The target was a GGDEF domain-containing protein.

Target sequence: MGVLHFQTNHLMAAAILSHVKRGVGGGNRNALFLRLKEECLRCRRTGEPLSCITIDVDGLTKINDRFGHKIGDLVLKRVASAVRQRLRITDHFFRSGGDEFVVVATDCNGAAAQEMAADLQVLVSQLGLGSKQEPVPTSITTGISTMEGDELKPDTLLARSDTNMRRARQNRNC

Starting minibinder sequence: MRRSRSDRRRRRRRRRFRRIYRELKRLYEAFLKEIKKNPPKDEDTRQEALEMILIFQLALEELRNLL

This is the structural model for those sequences.
């Protein structure tokens, strides 16, 4: 196989992905905040717990430096796809930053959110990105916040999950 | 209960997507086998092969989600 054959396969795969793919990136930060406002109101009305899970892709800067930004973007898309596949229809997925995602999990208490986050961490670690000859090891760091029957504001719920994610990232050995 | 036209159309579309998925997976596996047998020698070709692998992996996952 020559370089032109590889480039043709790349273009064909990208075209197929563009045609069949929808919403891999999720909602943006404005959509995230609007959804959180709606779900916090629902949580107060129903009494059902609401959790927010902030997700950061580990070592994305190192991936970009080693393999280039195009590969880094593909890693982000694959992680986003894997996370979205794990979610229930009542969960909501958002891209809150360049390498950060947020899941808004309805009717999901703290213990259930911890279980979901752990499942996502395992799922992402097992994606098997790249090949045996050139693996692209991938993992995520998560932070969780939960609203259970109190009147927590949407921005506070989000900020707590972000703070918890950043603490977890600082504790992780690089 | 009588089958609807929309049910038959949905079933046909899913069969087509399953067929496409299987063919894409065969192509991906053939590509991996070729790279293993004849590893790229220069950095640019190695990089393009890795990009193609990641594109295949993403495309297969997204297509699976439509089944």
């Amino acid at each position: 196989m020559g370089v032109l054959h590889f480039q043709t396969n790349h273009l064909m795969a990208a075209a197929i992905l563009s045609h069949v793919k929808r919403g891999v990136g999720g909602g943006n930060r404005n959509a995230l905040f609007l959804r959180l406002k709606e779900e916090c109101l629902r949580c107060r009305r129903t009494g059902e717990p609401l959790s927010c899970i902030t997700i950061d892709v580990d070592g994305l800067t190192k991936i970009n430096d080693r393999f280039g930004h195009k590969i880094g973007d593909l890693v982000l898309k694959r992680v986003a796809s894997a996370v979205r596949q794990r979610l229930r229809i009542t969960d909501h997925f958002f891209r809150s930053g360049g390498d950060e995602f947020v899941v808004v999990a309805t009717d999901c208490n703290g213990a259930a959110a911890q279980e979901m986050a752990a499942d996502l961490q395992v799922l992402v670690s097992q994606l098997g990105l790249g090949s045996k000859q050139e693996p692209v090891p991938t993992s995520i760091t998560t932070g969780i916040s939960t609203m259970e029957g109190d009147e927590l504001k949407p921005d506070t719920l989000l900020a707590r999950s972000d703070t918890n994610m950043r603490r977890a990232r600082q504790n992780r050995n690089c | 209960m009588r089958r609807s036209r929309s049910d038959r159309r949905r079933r046909r579309r899913r069969r087509r997507f399953r067929r496409i998925y299987r063919e894409l997976k065969r192509l991906y596996e053939a590509f991996l086998k070729e790279i293993k047998k004849n590893p790229p020698k220069d950095e640019d070709t190695r990089q393009e092969a890795l990009e193609m692998i990641l594109i295949f992996q993403l495309a297969l996952e997204e297509l699976r989600n439509l089944l």

All structures and all gains or losses in binding were computational predictions, and none was checked by experiment.

The first round applied R46→M + L58→A + E62→L to the binder, and the variant ranked far worse than the starting design. All three positions lay on helix 2, where R46 had formed a salt bridge with target E134, L58 had rested against target K77, and E62 had hydrogen-bonded to target S81. The variant could not be placed reliably on the target. Its substitutions removed polar groups and shortened a hydrophobic side chain, but their separate costs could not be told apart. The starting design remained the running best.

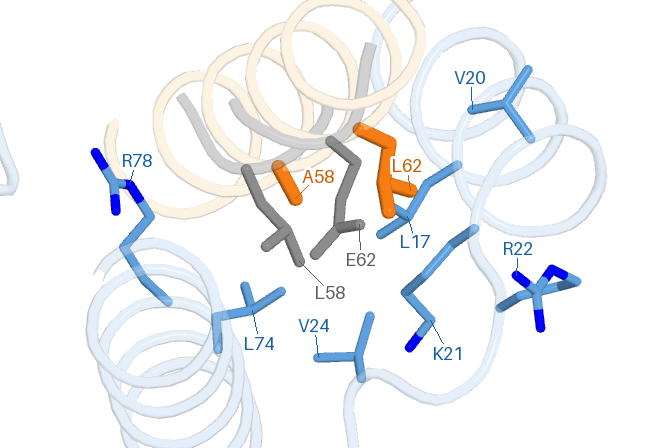
Binder E62→L and L58→A, overlaid on the earlier pose near target L17, V20, L74 and R78, with old side chains in gray, new ones in orange and target residues in blue. Each close-up shows one of several predicted models, with close polar atoms joined by dashes; some don't hold up in repeat predictions, and the text doesn't count them.

Round 2 tested E62→R alone, which was disfavored by the calculation. The glutamate had accepted a hydrogen bond from target S81, whereas the arginine variant had no dependable binding geometry. Arginine is longer, oppositely charged and a hydrogen-bond donor, so it was probably a poor substitute for the carboxylate.

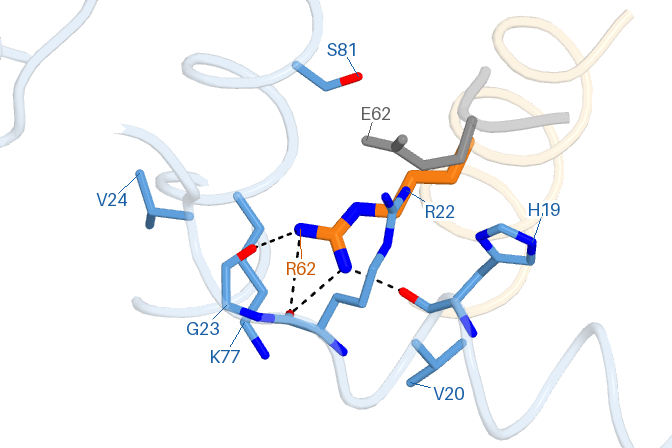
Binder E62→R beside target V20, R22, K77 and S81.

In round 3, E51→Q + L58→R was predicted to be severely damaging. Binder E51 had lain against target K70 and I71 and formed a salt bridge with the lysine, while L58 had touched target K77. The new contacts could not be established. Removing a negative charge near one lysine and adding a positive charge near another plausibly spoiled the electrostatic match with this target helix.

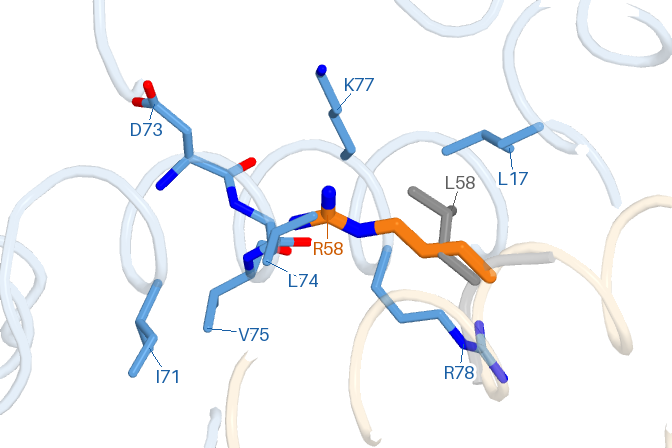
Binder L58→R, superimposed on the earlier pose among target L17, L74, K77 and R78.

The calculation strongly disfavored R46→N + L50→R in round 4. Binder L50 had nestled among target F67, I71, E134 and V136, next to the salt bridge between binder R46 and target E134. No trustworthy complex emerged for the variant. Asparagine could not supply the lost charge, and arginine at position 50 may have been costly to bury in largely nonpolar surroundings, even with an acid nearby.

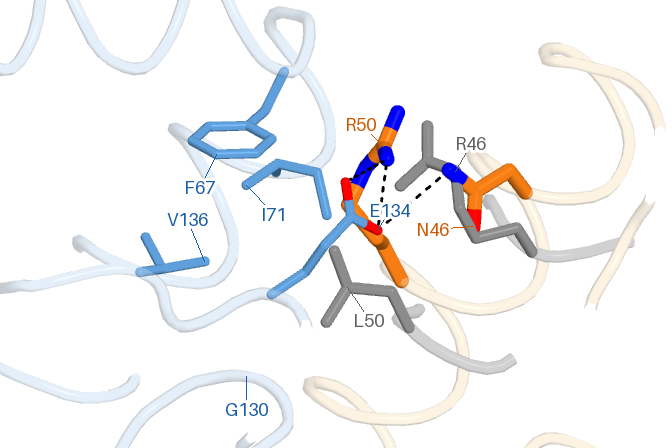
Binder L50→R and R46→N with target F67, I71, E134 and V136.

Round 5 combined L50→Y + L54→R + I55→T and ranked far worse. The original residues had formed a hydrophobic patch on helix 2: beside L50, L54 had met target I71, L74 and L129, and I55 had also leaned on L74. The variant's placement was uncertain. Added bulk, a new charge and reduced hydrophobic surface could each have disrupted the patch.

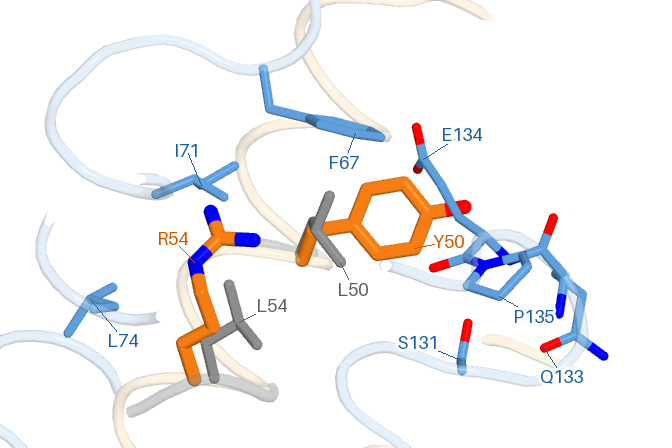
Binder L54→R and L50→Y, overlaid on the earlier pose near target F67, I71, L74 and E134.

M52→E + I55→E + N65→A, in round 6, was predicted to be tolerated, ranking about level with the running best. Binder M52 had contacted target F6, N9 and H10, but in a shifted pose E52 kept only H10. E55 preserved the contact with target L74 and added a salt bridge to target K70, while A65 lost the asparagine's marginal contact with target S81 and Q85. The new charge pair may have offset the lost packing. These substitutions were not carried forward.

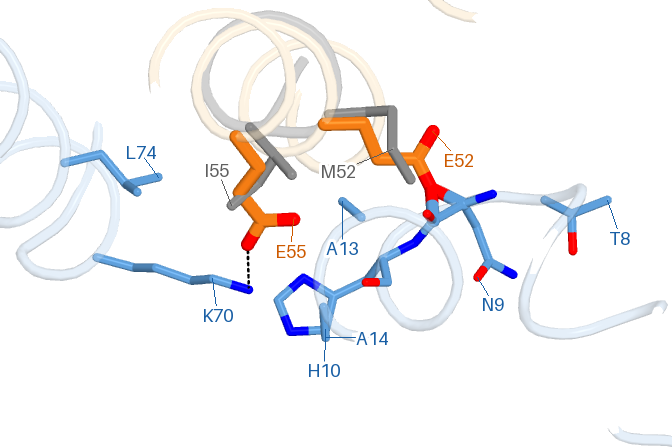
Binder I55→E and M52→E with target N9, H10, K70 and L74.

Round 7 introduced E61→A, which was predicted to be advantageous. This helix 2 glutamate had both packed against target R78 and formed a salt bridge with it. Alanine retained only the packing, and elsewhere binder R46 lost its packing against target E134, so the contacts did not explain the gain. One possibility is that the ion pair had not repaid the cost of desolvating and ordering a flexible side chain. The variant became the running best.

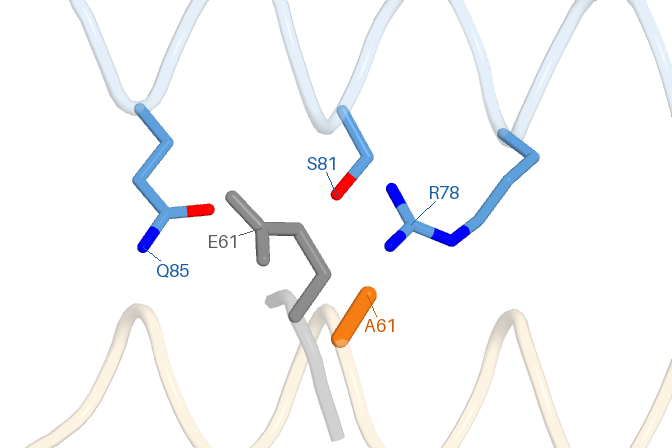
Binder E61→A next to target R78, S81 and Q85.

On that background, round 8 made E51→R + E62→R, and the result ranked far worse. Binder E51 had paired with target K70. In the running best, E62 touched target V20 and formed a salt bridge with R84, in addition to its hydrogen bond to S81. The variant had no convincing docked arrangement, plausibly because both charge reversals set arginines opposite basic target residues.

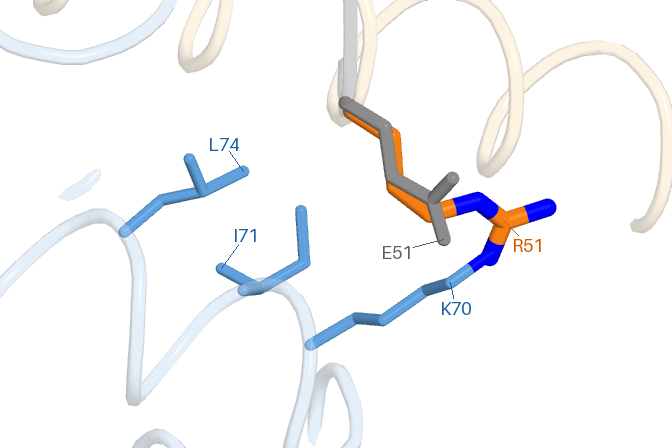
Binder E51→R, superimposed on the earlier pose beside target K70, I71 and L74.

E62→Y was disfavored in round 9. The tyrosine lay against target V20 and V24, and binder L63 gained a contact with target V20, but the polar links to target S81 and R84 disappeared. The extra nonpolar contact apparently did not make up for the carboxylate.

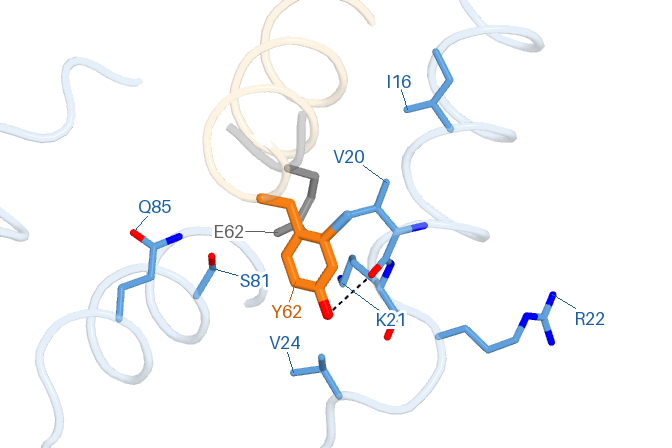
Binder E62→Y near target V20, V24 and S81.

Round 10 tried E62→L, which ranked worse than the running best. Leucine touched target V24 in place of the glutamate's partners V20, S81 and R84, and binder N65 gained a hydrogen bond to target Q85. Together with the arginine and tyrosine results, this suggested that the site preferred an acidic hydrogen-bond acceptor, at least when nothing else was changed.

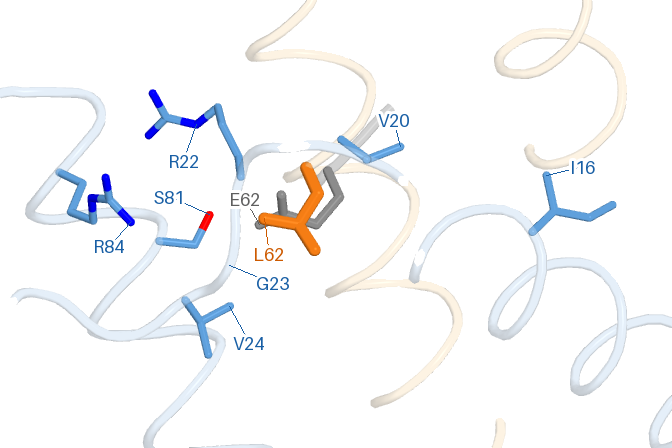
Binder E62→L with target V20, V24, S81 and R84.

In round 11, L54→R + R64→L was predicted to be highly damaging. Binder L54 had sat among target I71, L74 and L129, whereas R64, near the end of helix 2, had only grazed target Q85. No reliable pose was found. A charge in the hydrophobic cluster seemed the likelier cause, consistent with round 5, although neither round isolated L54→R.

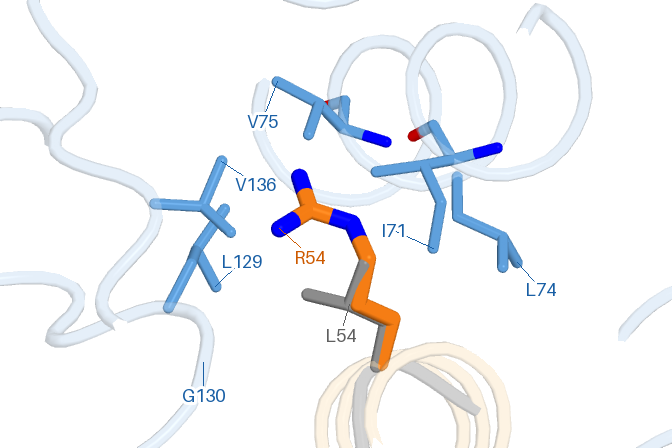
Binder L54→R, overlaid on the earlier pose among target I71, L74 and L129.

The ranking was essentially unchanged by I20→L + Q47→A in round 12. Binder position 20, on helix 1, made no lasting target contact with either side chain. On helix 2, Q47 had hydrogen-bonded to the backbone of target F67, while alanine merely brushed target I71. The pose shifted, with binder E62 reaching target H19, N65 hydrogen-bonding to target Q85, and E51 losing its salt bridge to target K70. These gains and losses may have balanced, and the pair was not retained.

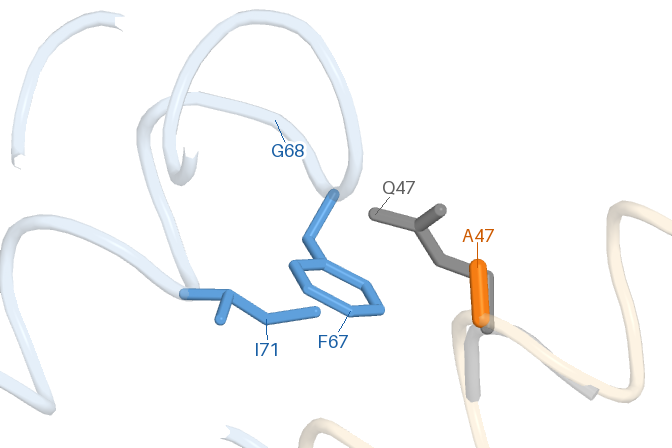
Binder Q47→A beside target F67, G68 and I71.

Round 13 made the helix 1 substitution K36→R, which the calculation treated as neutral. Both side chains only skimmed target Q133, although the pose moved and binder E62 gained a salt bridge to target R22. An exchange that conserved charge at the rim of the interface presumably had little to alter, and the running best stayed as it was.

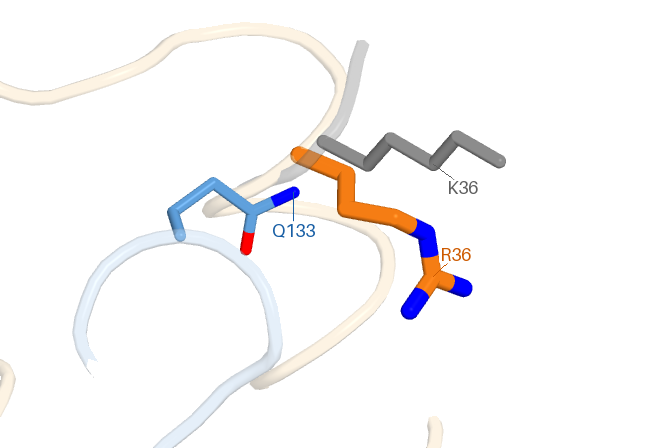
Binder K36→R near target Q133.

I20→L + Q47→A + E62→L was predicted to be tolerated in round 14, with no clear gain. Binder L20 again had no steady partner, and A47 gave up the hydrogen bond to target F67. L62 rested on target V20 and V24 without the glutamate's polar links, and binder N65 gained a hydrogen bond to target Q85. E62→L had been disfavored alone, so its cost appeared to depend on context. Keeping the contact with target V20 may have helped here. The variant was not adopted.

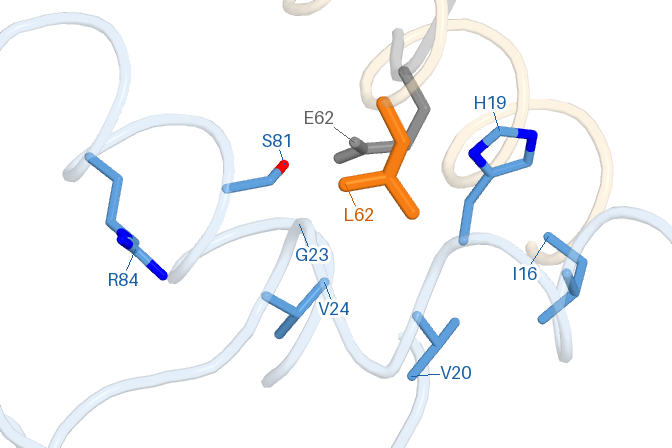
Binder E62→L among target H19, V20, V24, S81 and R84.

Round 15 tested L54→Y alone, and the calculation strongly disfavored it. Leucine had fitted against target I71, L74 and L129, but the tyrosine variant could not be docked with confidence. Its rigid ring and hydroxyl were probably too large or too polar for the site. The arginine-containing variants were consistent with the same preference for a compact aliphatic side chain.

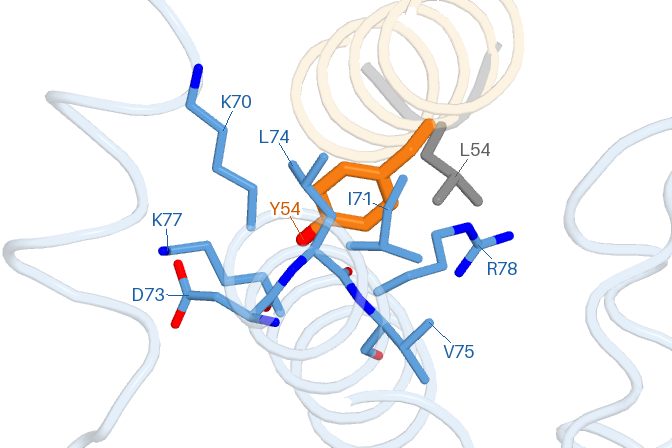
Binder L54→Y, superimposed on the earlier pose near target I71, L74, V75 and R78.

In round 16, E23→V + F56→L ranked better. On helix 1, E23 had made no steady target contact, whereas valine packed against target M12. On helix 2, F56 had touched target N9, and the smaller leucine had no persistent partner in this model. The gain could have come from the new hydrophobic contact, from removing a bulky ring, or from both. The pair joined E61→A in the running best.

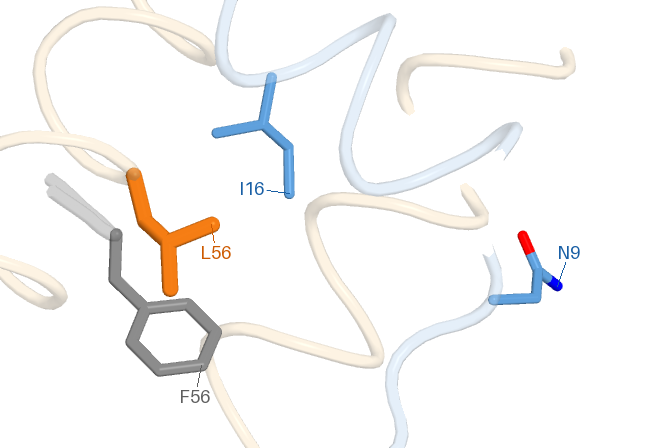
Binder F56→L with target N9 and I16.

Round 17 brought I20→V + K36→E + N65→A, a combination favored by the calculation. Binder V20 reached target I16, where the isoleucine had lacked a stable contact. E36 lightly touched target K132 as well as Q133, which the lysine had grazed, so the charge reversal may have improved local electrostatics. A65 lost the asparagine's hydrogen bond to target Q85 but still packed against it, and binder E62 regained contact with target V20. No single substitution could be credited, and all three were kept.

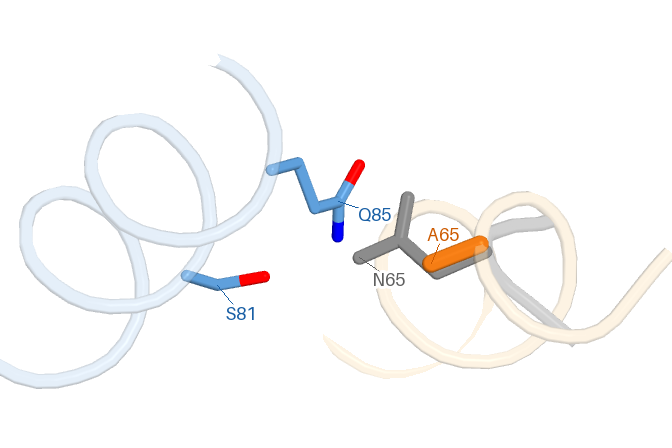
Binder N65→A beside target S81 and Q85.

The overall best design came from round 17 and carried I20→V + E23→V + K36→E + F56→L + E61→A + N65→A. It ranked far better than the starting design, and its interface was predicted with confidence.

Final minibinder sequence: MRRSRSDRRRRRRRRRFRRVYRVLKRLYEAFLKEIEKNPPKDEDTRQEALEMILILQLALAELRALL

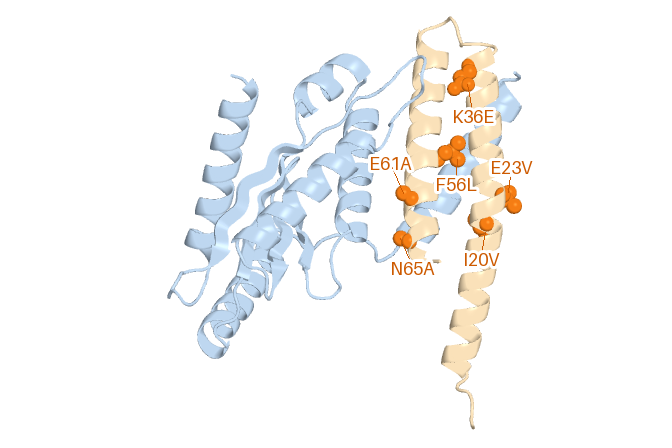
The whole final complex, with the target in pale blue, the binder in pale orange and side chains that differ from the start as orange spheres.

For this target, the predictions favored a binder with an aliphatic face along helix 2. Binder L50 lay against target F67, I71 and V136, L54 against target I71, L74 and L129, I55 against target A13 and L74, and L58 against target L17, K77 and R78. The evidence was most direct for leucine at position 54. Binder L56, A59 and L63 extended this surface over target A13, L17, I16 and V20. Helix 1 added further nonpolar contact, with binder V20 and L24 on target I16, L27 on target M12, and F31 on target F6.

Around that core, the favored design placed complementary polar groups: binder R46 paired with target E134, E51 paired with target K70, Q57 bonded to the backbone of target G128 and G130, and E62 bonded to target S81. Some polar contacts were dispensable, since alanine was preferred to a salt-bridging glutamate at binder position 61 and was accepted in combinations at 47 and 65. Valines at 20 and 23, glutamate at 36 and leucine at 56 were favored only as parts of groups. The predictions argued against tyrosine at 54, against replacing E62 alone with arginine, tyrosine or leucine, and against combinations that put arginine into the hydrophobic face at 50, 54 or 58, or opposite the target's basic residues at 51 and 62.